# Minibinder substitutions against the NSE3 homolog MAGE domain

The target is the MAGE domain of human non-structural maintenance of chromosomes element 3 homolog.

Target sequence: LELKVSELVQFLLIKDQKKIPIKRADILKHVIGDYKDIFPDLFKRAAERLQYVFGYKLVELEPKSNTYILINTLEPVEEDAEMRGDQGTPTTGLLMIVLGLIFMKGNTIKETEAWDFLRRLGVYPTKKHLIFGDPKKLITEDFVRQRYLEYRRIPHTDPVDYEFQWGPRTNLETSKMKVLKFVAKVHNQDPKDWPAQYCEA

Starting binder: FLEALVKAREKIQSEEGVTEEEVQARKWYKIGPFITYKNVSKNPKVRKLRKKLFRLLDKMNDAIDNGDSEEEIDDLFDQVRDALKEVVDAALAQ

Backbone model:
């Protein structure tokens, strides 16, 4: 029914504000309730509304994961003129730097190496940052929980060492070519100036 | 990469009447904004209503995180529902 479709859209939008992946079980429990028989139709209708009204695509985070995210499918506008409140936050810039660093280092980077790089930008794992607050929490916890990054223990290390890789959300929201274009823009160069990364992208 | 990032940040200079905090935010904002998207609608009414909806969504999530009363959260939930209806109705009327 139309009311349930609207409730589902509202639930998805509320959950997407925090960038936390949305589980099918939570949808069934909190929105669908006794209407499980029509869930596939409700889900399809909600997805269509999200696409038409907002330009969002409702996609499964990983195959057979029963976990979903919303992706903005609209083409980015290359506007340089105005920094508006809806342009995102400084944390988006930090995320893009980390994603670029991972890509430029061969799709994985040791945590120690990442922090060595970030210290040169004034971002420390042990110090409060004027803009980011607690950078260690933001990168190793928030971005990981949101599935932008994967943070994994490197096997057989003593003392324990970790590495970062792109998470499944990153692979859905952006691409190696888009990240390479970001890196090239920072350098005021052409993406082709990095032949290995260009070929992979 | 590092050297290019440092140079890009250095180009963002302080302006009169701008706090250090705002200067630092602008430096990070300039590095990688991906948030500006082509809107589904160029209709100013739909854009305004969409902004209202997302502002209410932020308010509701903040209220939940802060542990505000159930009554305040329910009120925000109703406002989000009403704002969502307005956006949908305006978008469909195009």
């Amino acid at each position: 029914l139309e009311l349930k479709v609207s409730e589902l859209v509202q639930f998805l939008l509320i959950k997407d504000q925090k960038k936390i992946p949305i589980k099918r079980a939570d949808i069934l429990k909190h929105v669908i309730g006794d209407y499980k028989d029509i869930f596939p139709d409700l889900f399809k209708r909600a997805a269509e509304r999200l696409q038409y009204v907002f330009g969002y695509k409702l996609v499964e985070l990983e195959p057979k994961s029963n976990t979903y995210i919303l992706i903005n499918t609209l083409e980015p506008v290359e506007e340089d003129a105005e920094m508006r409140g809806d342009q995102g936050t400084p944390t988006t810039g930090l995320l893009m730097i980390v994603l670029g660093l991972i890509f430029m280092k061969g799709n994985t980077i040791k945590e120690t190496e990442a922090w060595d790089f970030l210290r040169r930008l004034g971002v420390y794992p042990t110090k409060k940052h004027l803009i980011f607050g607690d950078p260690k929490k933001l990168i190793t916890e928030d971005f990981v929980r949101q599935r932008y990054l994967e943070y994994r223990r490197i096997p057989h290390t003593d003392p324990v060492d970790y590495e970062f890789q792109w998470g499944p959300r990153t692979n859905l929201e952006t691409s190696k070519m888009k990240v390479l274009k970001f890196v090239a823009k920072v350098h005021n160069q052409d993406p082709k100036d990095w032949p290995a990364q260009y070929c992979e992208a | 990469f590092l050297e290019a990032l440092v140079k890009a940040r250095e180009k963002i200079q302080s302006e009169e009447g701008v706090t250090e905090e705002e200067v630092q935010a602008r430096k990070w904002y300039k590095i990688g904004p991906f948030i500006t998207y082509k809107n589904v609608s160029k209709n100013p009414k739909v854009r305004k209503l969409r902004k209202k909806l997302f502002r209410l969504l932020d308010k509701m999530n903040d209220a939940i995180d802060n542990g505000d009363s159930e009554e305040e959260i329910d009120d925000l939930f109703d406002q989000v529902r009403d704002a969502l209806k307005e956006v949908v109705d305006a978008a469909l009327a195009q």

Every structure and outcome described here comes from computation rather than measurement.

## G32→W

Q: What does a bulky side chain do at binder loop position 32?

A: G32→W is predicted to be neutral. Glycine only grazes the target, whereas tryptophan reaches its nonpolar L94, I97, V123 and F132. Contacts with target F117 are lost elsewhere, perhaps offsetting this. The parent sequence, meaning the best design so far, stays unchanged.

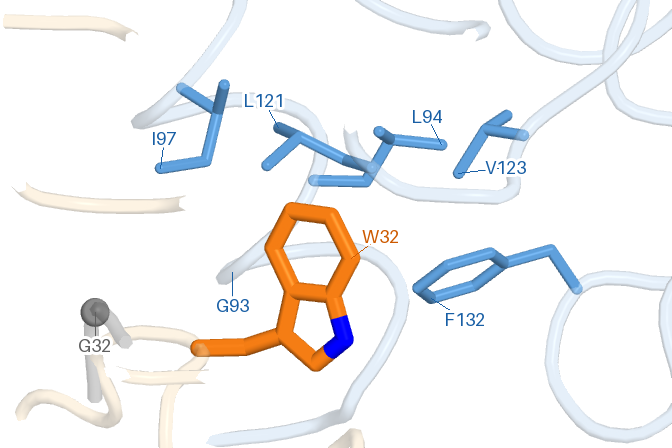
G32→W near target L94, I97 and F132, with the parent overlaid on the new pose (old side chain gray, new orange, target blue). Here and below, any dashes link polar atoms that lie close in one sampled model; the description keeps to bonds found in a majority of the models.

## W28→L

Q: How does leucine compare with tryptophan in the binder's second helix?

A: W28→L is predicted to impair binding and is dropped. Tryptophan lies against target P90, L94, I97, L121, V123 and F132. The variant cannot be placed reliably, but leucine is probably too small to cover this hydrophobic patch.

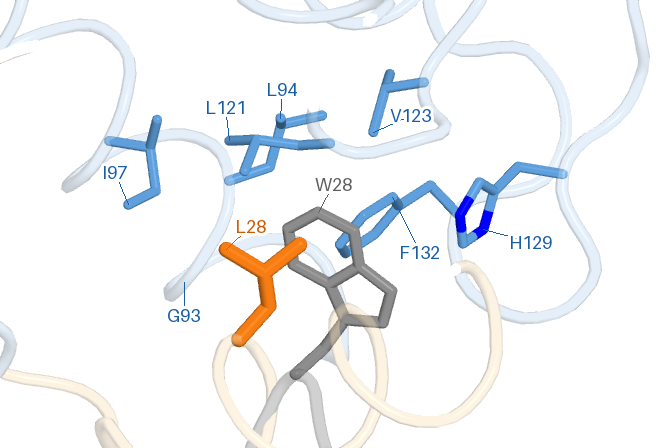
W28→L beside target L94, I97, L121 and F132.

## F77→T

Q: What follows when threonine replaces a ring in the binder's fourth helix?

A: F77→T underperforms in silico, so phenylalanine stays. The backbone hydrogen bond to target Q10 survives, but packing against Q10 and I14 disappears, suggesting that threonine lacks the necessary reach.

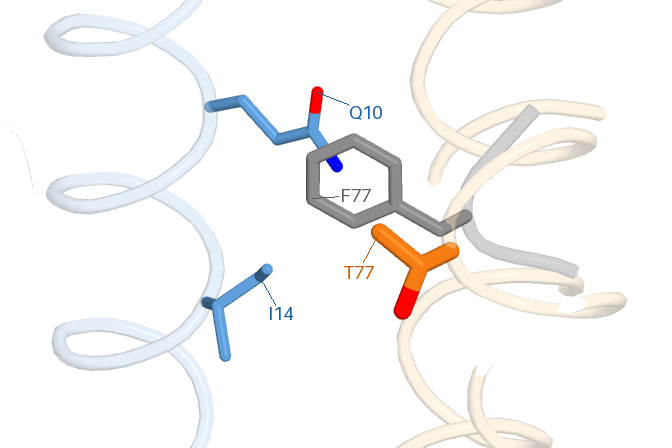
F77→T with target Q10 and I14.

## F34→I

Q: What is the effect of isoleucine at binder loop position 34?

A: F34→I is computed to be neutral and is not kept. Phenylalanine meets target M96, and isoleucine adds target L95 and L99. Meanwhile binder W28 loses target L121, so the changes may cancel.

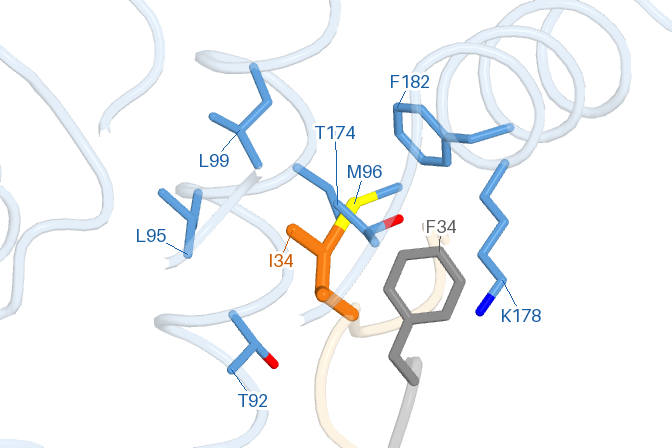
F34→I near target L95, M96 and L99.

## R50→E and D58→R

Q: What happens when two charges in the binder's third helix are reversed?

A: Together, R50→E and D58→R are predicted to improve binding, and both enter the parent sequence. Binder R50 rests on target F54 and hydrogen-bonds to Y56; E50 instead forms a salt bridge with target R84. Position 58 stays at the fringe of the interface. The new charge pair may explain the gain, but neither substitution is tested alone.

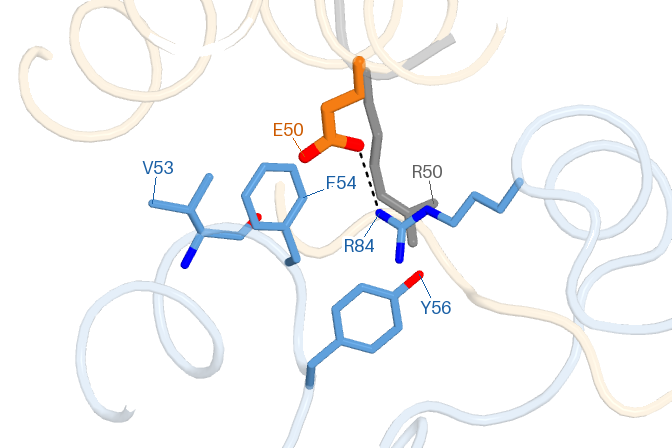
R50→E with target F54, Y56 and R84.

## F1→L and T36→Y

Q: How does the binder respond to losing one ring and gaining another?

A: F1→L with T36→Y is predicted to be strongly deleterious, and both are discarded. Binder F1 nestles among target L101, F117, F182, V183 and H187, while binder T36 makes a backbone hydrogen bond to target N72. The variant has no dependable pose, so lost packing and loop crowding both remain possible causes.

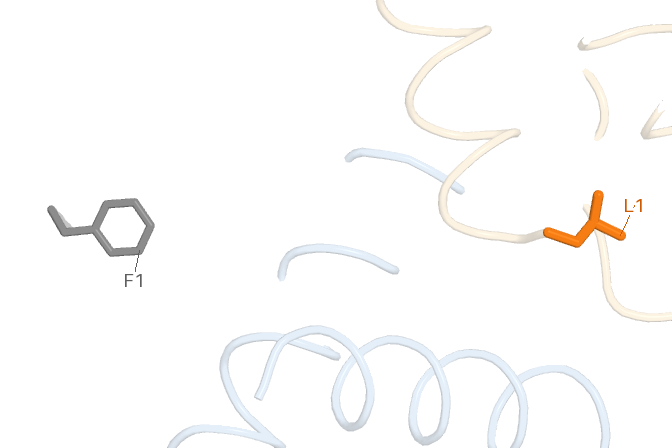
F1→L, with the parent overlaid on the new pose.

## K51→H

Q: What does histidine do at position 51 of the binder's third helix?

A: K51→H makes little difference in silico, and lysine remains. Both side chains touch target M83, and histidine also reaches R84, apparently without net benefit.

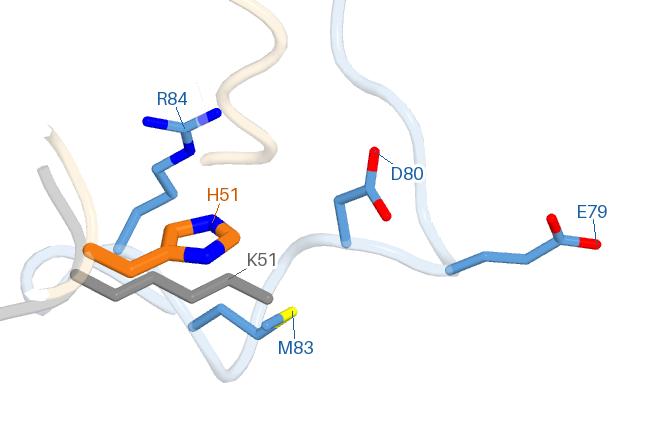
K51→H near target E79, D80, M83 and R84.

## F34→I with E50 and R58 present

Q: How does isoleucine 34 fare in the current parent sequence?

A: F34→I is again predicted to be neutral and is left out. Here it trades target G88 for E78 and A81. These partners differ from the earlier ones, suggesting that this binder loop has no fixed seat.

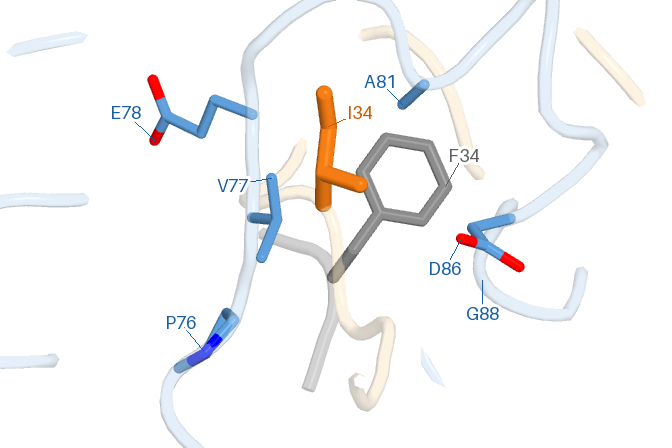
F34→I near target E78, A81 and G88.

## I35→F, T36→F, R47→I and V80→I

Q: What comes of making these four hydrophobic substitutions together?

A: The combination is computed to be highly unfavorable and is set aside. In the parent sequence, binder I35 skims target Q87, T36 contacts target N72 and P76, R47 pairs with target E79 and D80, and V80 meets target Q10. No reliable complex emerges for the variant. Removing the salt bridges or crowding the loop could be responsible.

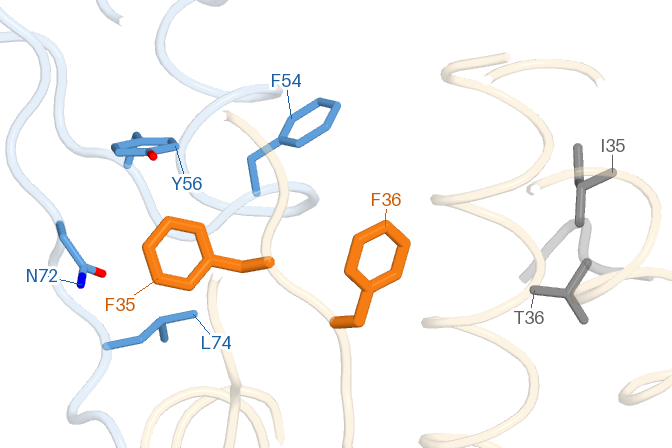
I35→F and T36→F near target F54, Y56, N72 and L74, with the parent overlaid on the new pose.

## F34→N

Q: How does a polar side chain behave at binder position 34?

A: F34→N slightly outperforms the parent sequence in silico and is adopted. Phenylalanine leans on target G88, whereas asparagine only brushes K185. Nearby, binder T36 and Y37 form new hydrogen bonds with target P76 and N72, respectively, although other contacts lapse. The benefit may come from the loop resettling.

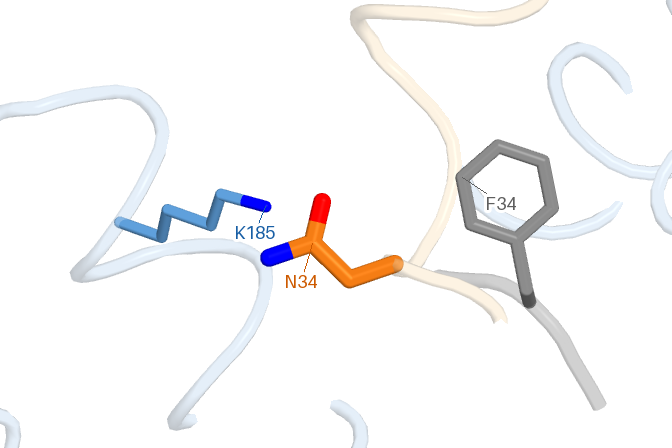
F34→N near target K185, with the parent overlaid on the new pose.

## L2→E, K27→F, F77→Y and A91→F

Q: What results from placing an acid and three aromatic residues across the binder?

A: This set is predicted to be slightly beneficial, and all four carry forward. Binder L2 contacts target F117 and R120; E2 keeps F117, adds L101 and forms a salt bridge with K105. Binder F27 reaches target L121, where lysine has no lasting partner. Binder Y77 preserves the contacts with target Q10 and I14, and F91 extends alanine's contact with target V53 to Y52. Their individual contributions cannot be separated.

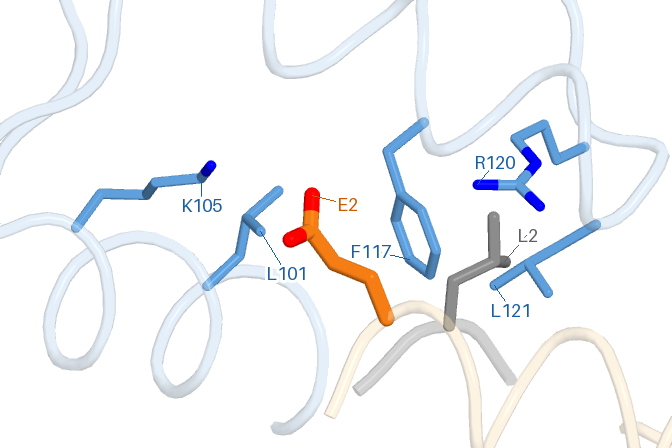
L2→E with target L101, K105, F117 and R120.

## Y37→K

Q: What does a positive charge do at binder loop position 37?

A: The computed effect of Y37→K is neutral, so tyrosine stays. Tyrosine sits against target N72 and P76. Lysine keeps N72 and hydrogen-bonds to target Y56, but also approaches target K19, whose like charge may offset that bond.

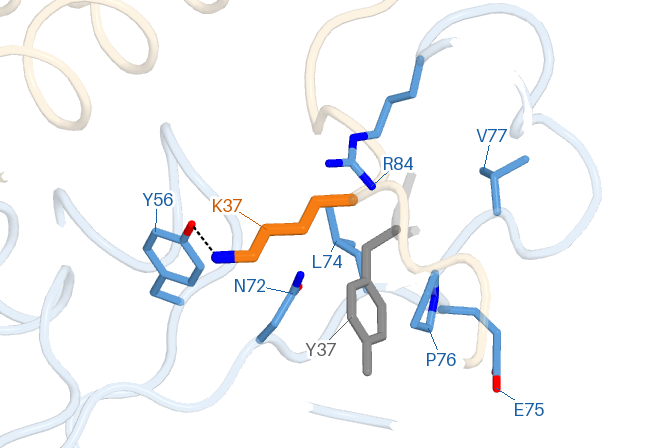
Y37→K near target Y56, N72 and P76.

## L57→I

Q: Does side-chain branching matter at position 57 of the binder's third helix?

A: L57→I is predicted to improve binding slightly and joins the parent sequence. Both isomers contact target L13, I14 and Q17. Around them, binder F54 gains target L13, V80 gains target I14, and N61 hydrogen-bonds to target Q17, suggesting a snugger local fit.

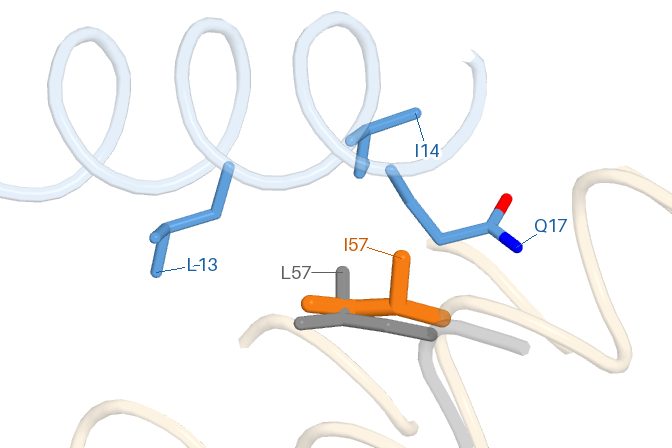
L57→I with target L13, I14 and Q17.

## G32→S, R58→E, N61→Q and V80→I

Q: How do these loop and helix substitutions act together?

A: The design is predicted to be neutral and is not retained. Binder S32 hydrogen-bonds to the backbone of target T89, which glycine scarcely reaches. Binder Q61 stays against target Q17 and K18 but loses asparagine's hydrogen bonds to the I14 backbone and Q17. Position 58 remains peripheral, and I80 keeps valine's partners, target Q10 and I14. Gains and losses plausibly balance.

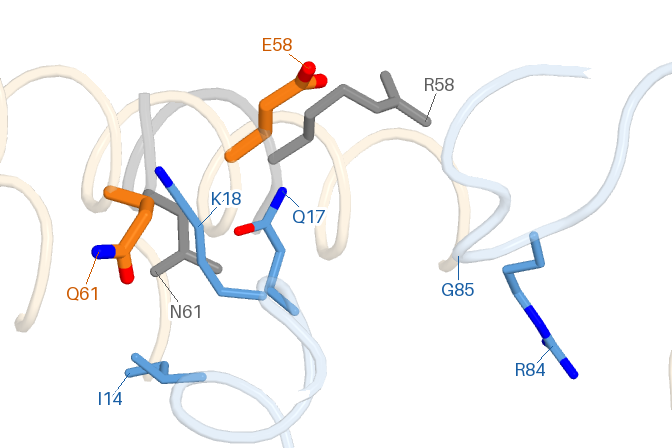
N61→Q and R58→E near target I14, Q17, K18 and R84.

## The final design

The best design carries L2→E, K27→F, F34→N, R50→E, L57→I, D58→R, F77→Y and A91→F. It far outperforms the start in silico, and its interface is predicted with moderate confidence.

Final binder: FEEALVKAREKIQSEEGVTEEEVQARFWYKIGPNITYKNVSKNPKVRKLEKKLFRLIRKMNDAIDNGDSEEEIDDLYDQVRDALKEVVDAFLAQ

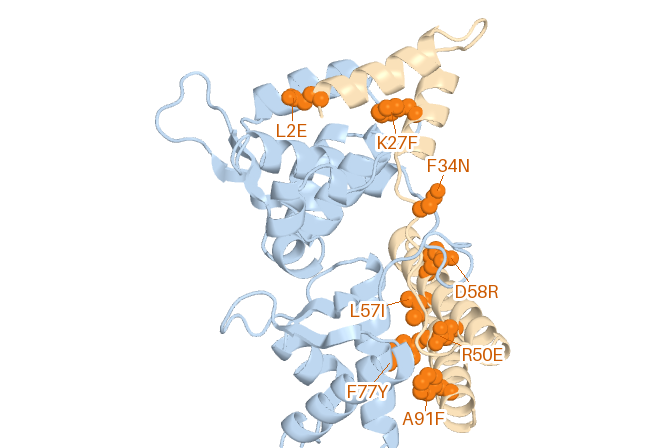
The final complex, with the target pale blue, the binder pale orange and substituted side chains as orange spheres.

## What this target wants from a binder

The predictions favor covering two largely hydrophobic surfaces. On one, binder F1, L5 and W28 surround target I97, with tryptophan preferred over leucine at 28. On the other, binder F54, I57, Y77, V80 and L84 spread across target Q10, L13, I14 and F54. Here the models favor an aromatic ring at 77 and, slightly, isoleucine at 57.

Binder acids at 2 and 50 and rings at 27 and 91 are supported only as parts of combinations, and the E50 salt bridge is absent from the final model. Binder positions 32, 34, 37 and 51 tolerate change, with a small preference for asparagine at 34.

The predictions argue against shrinking binder residues 28 or 77. They also suggest caution with aromatics at 36, which appear in both strongly deleterious designs, though always alongside other substitutions.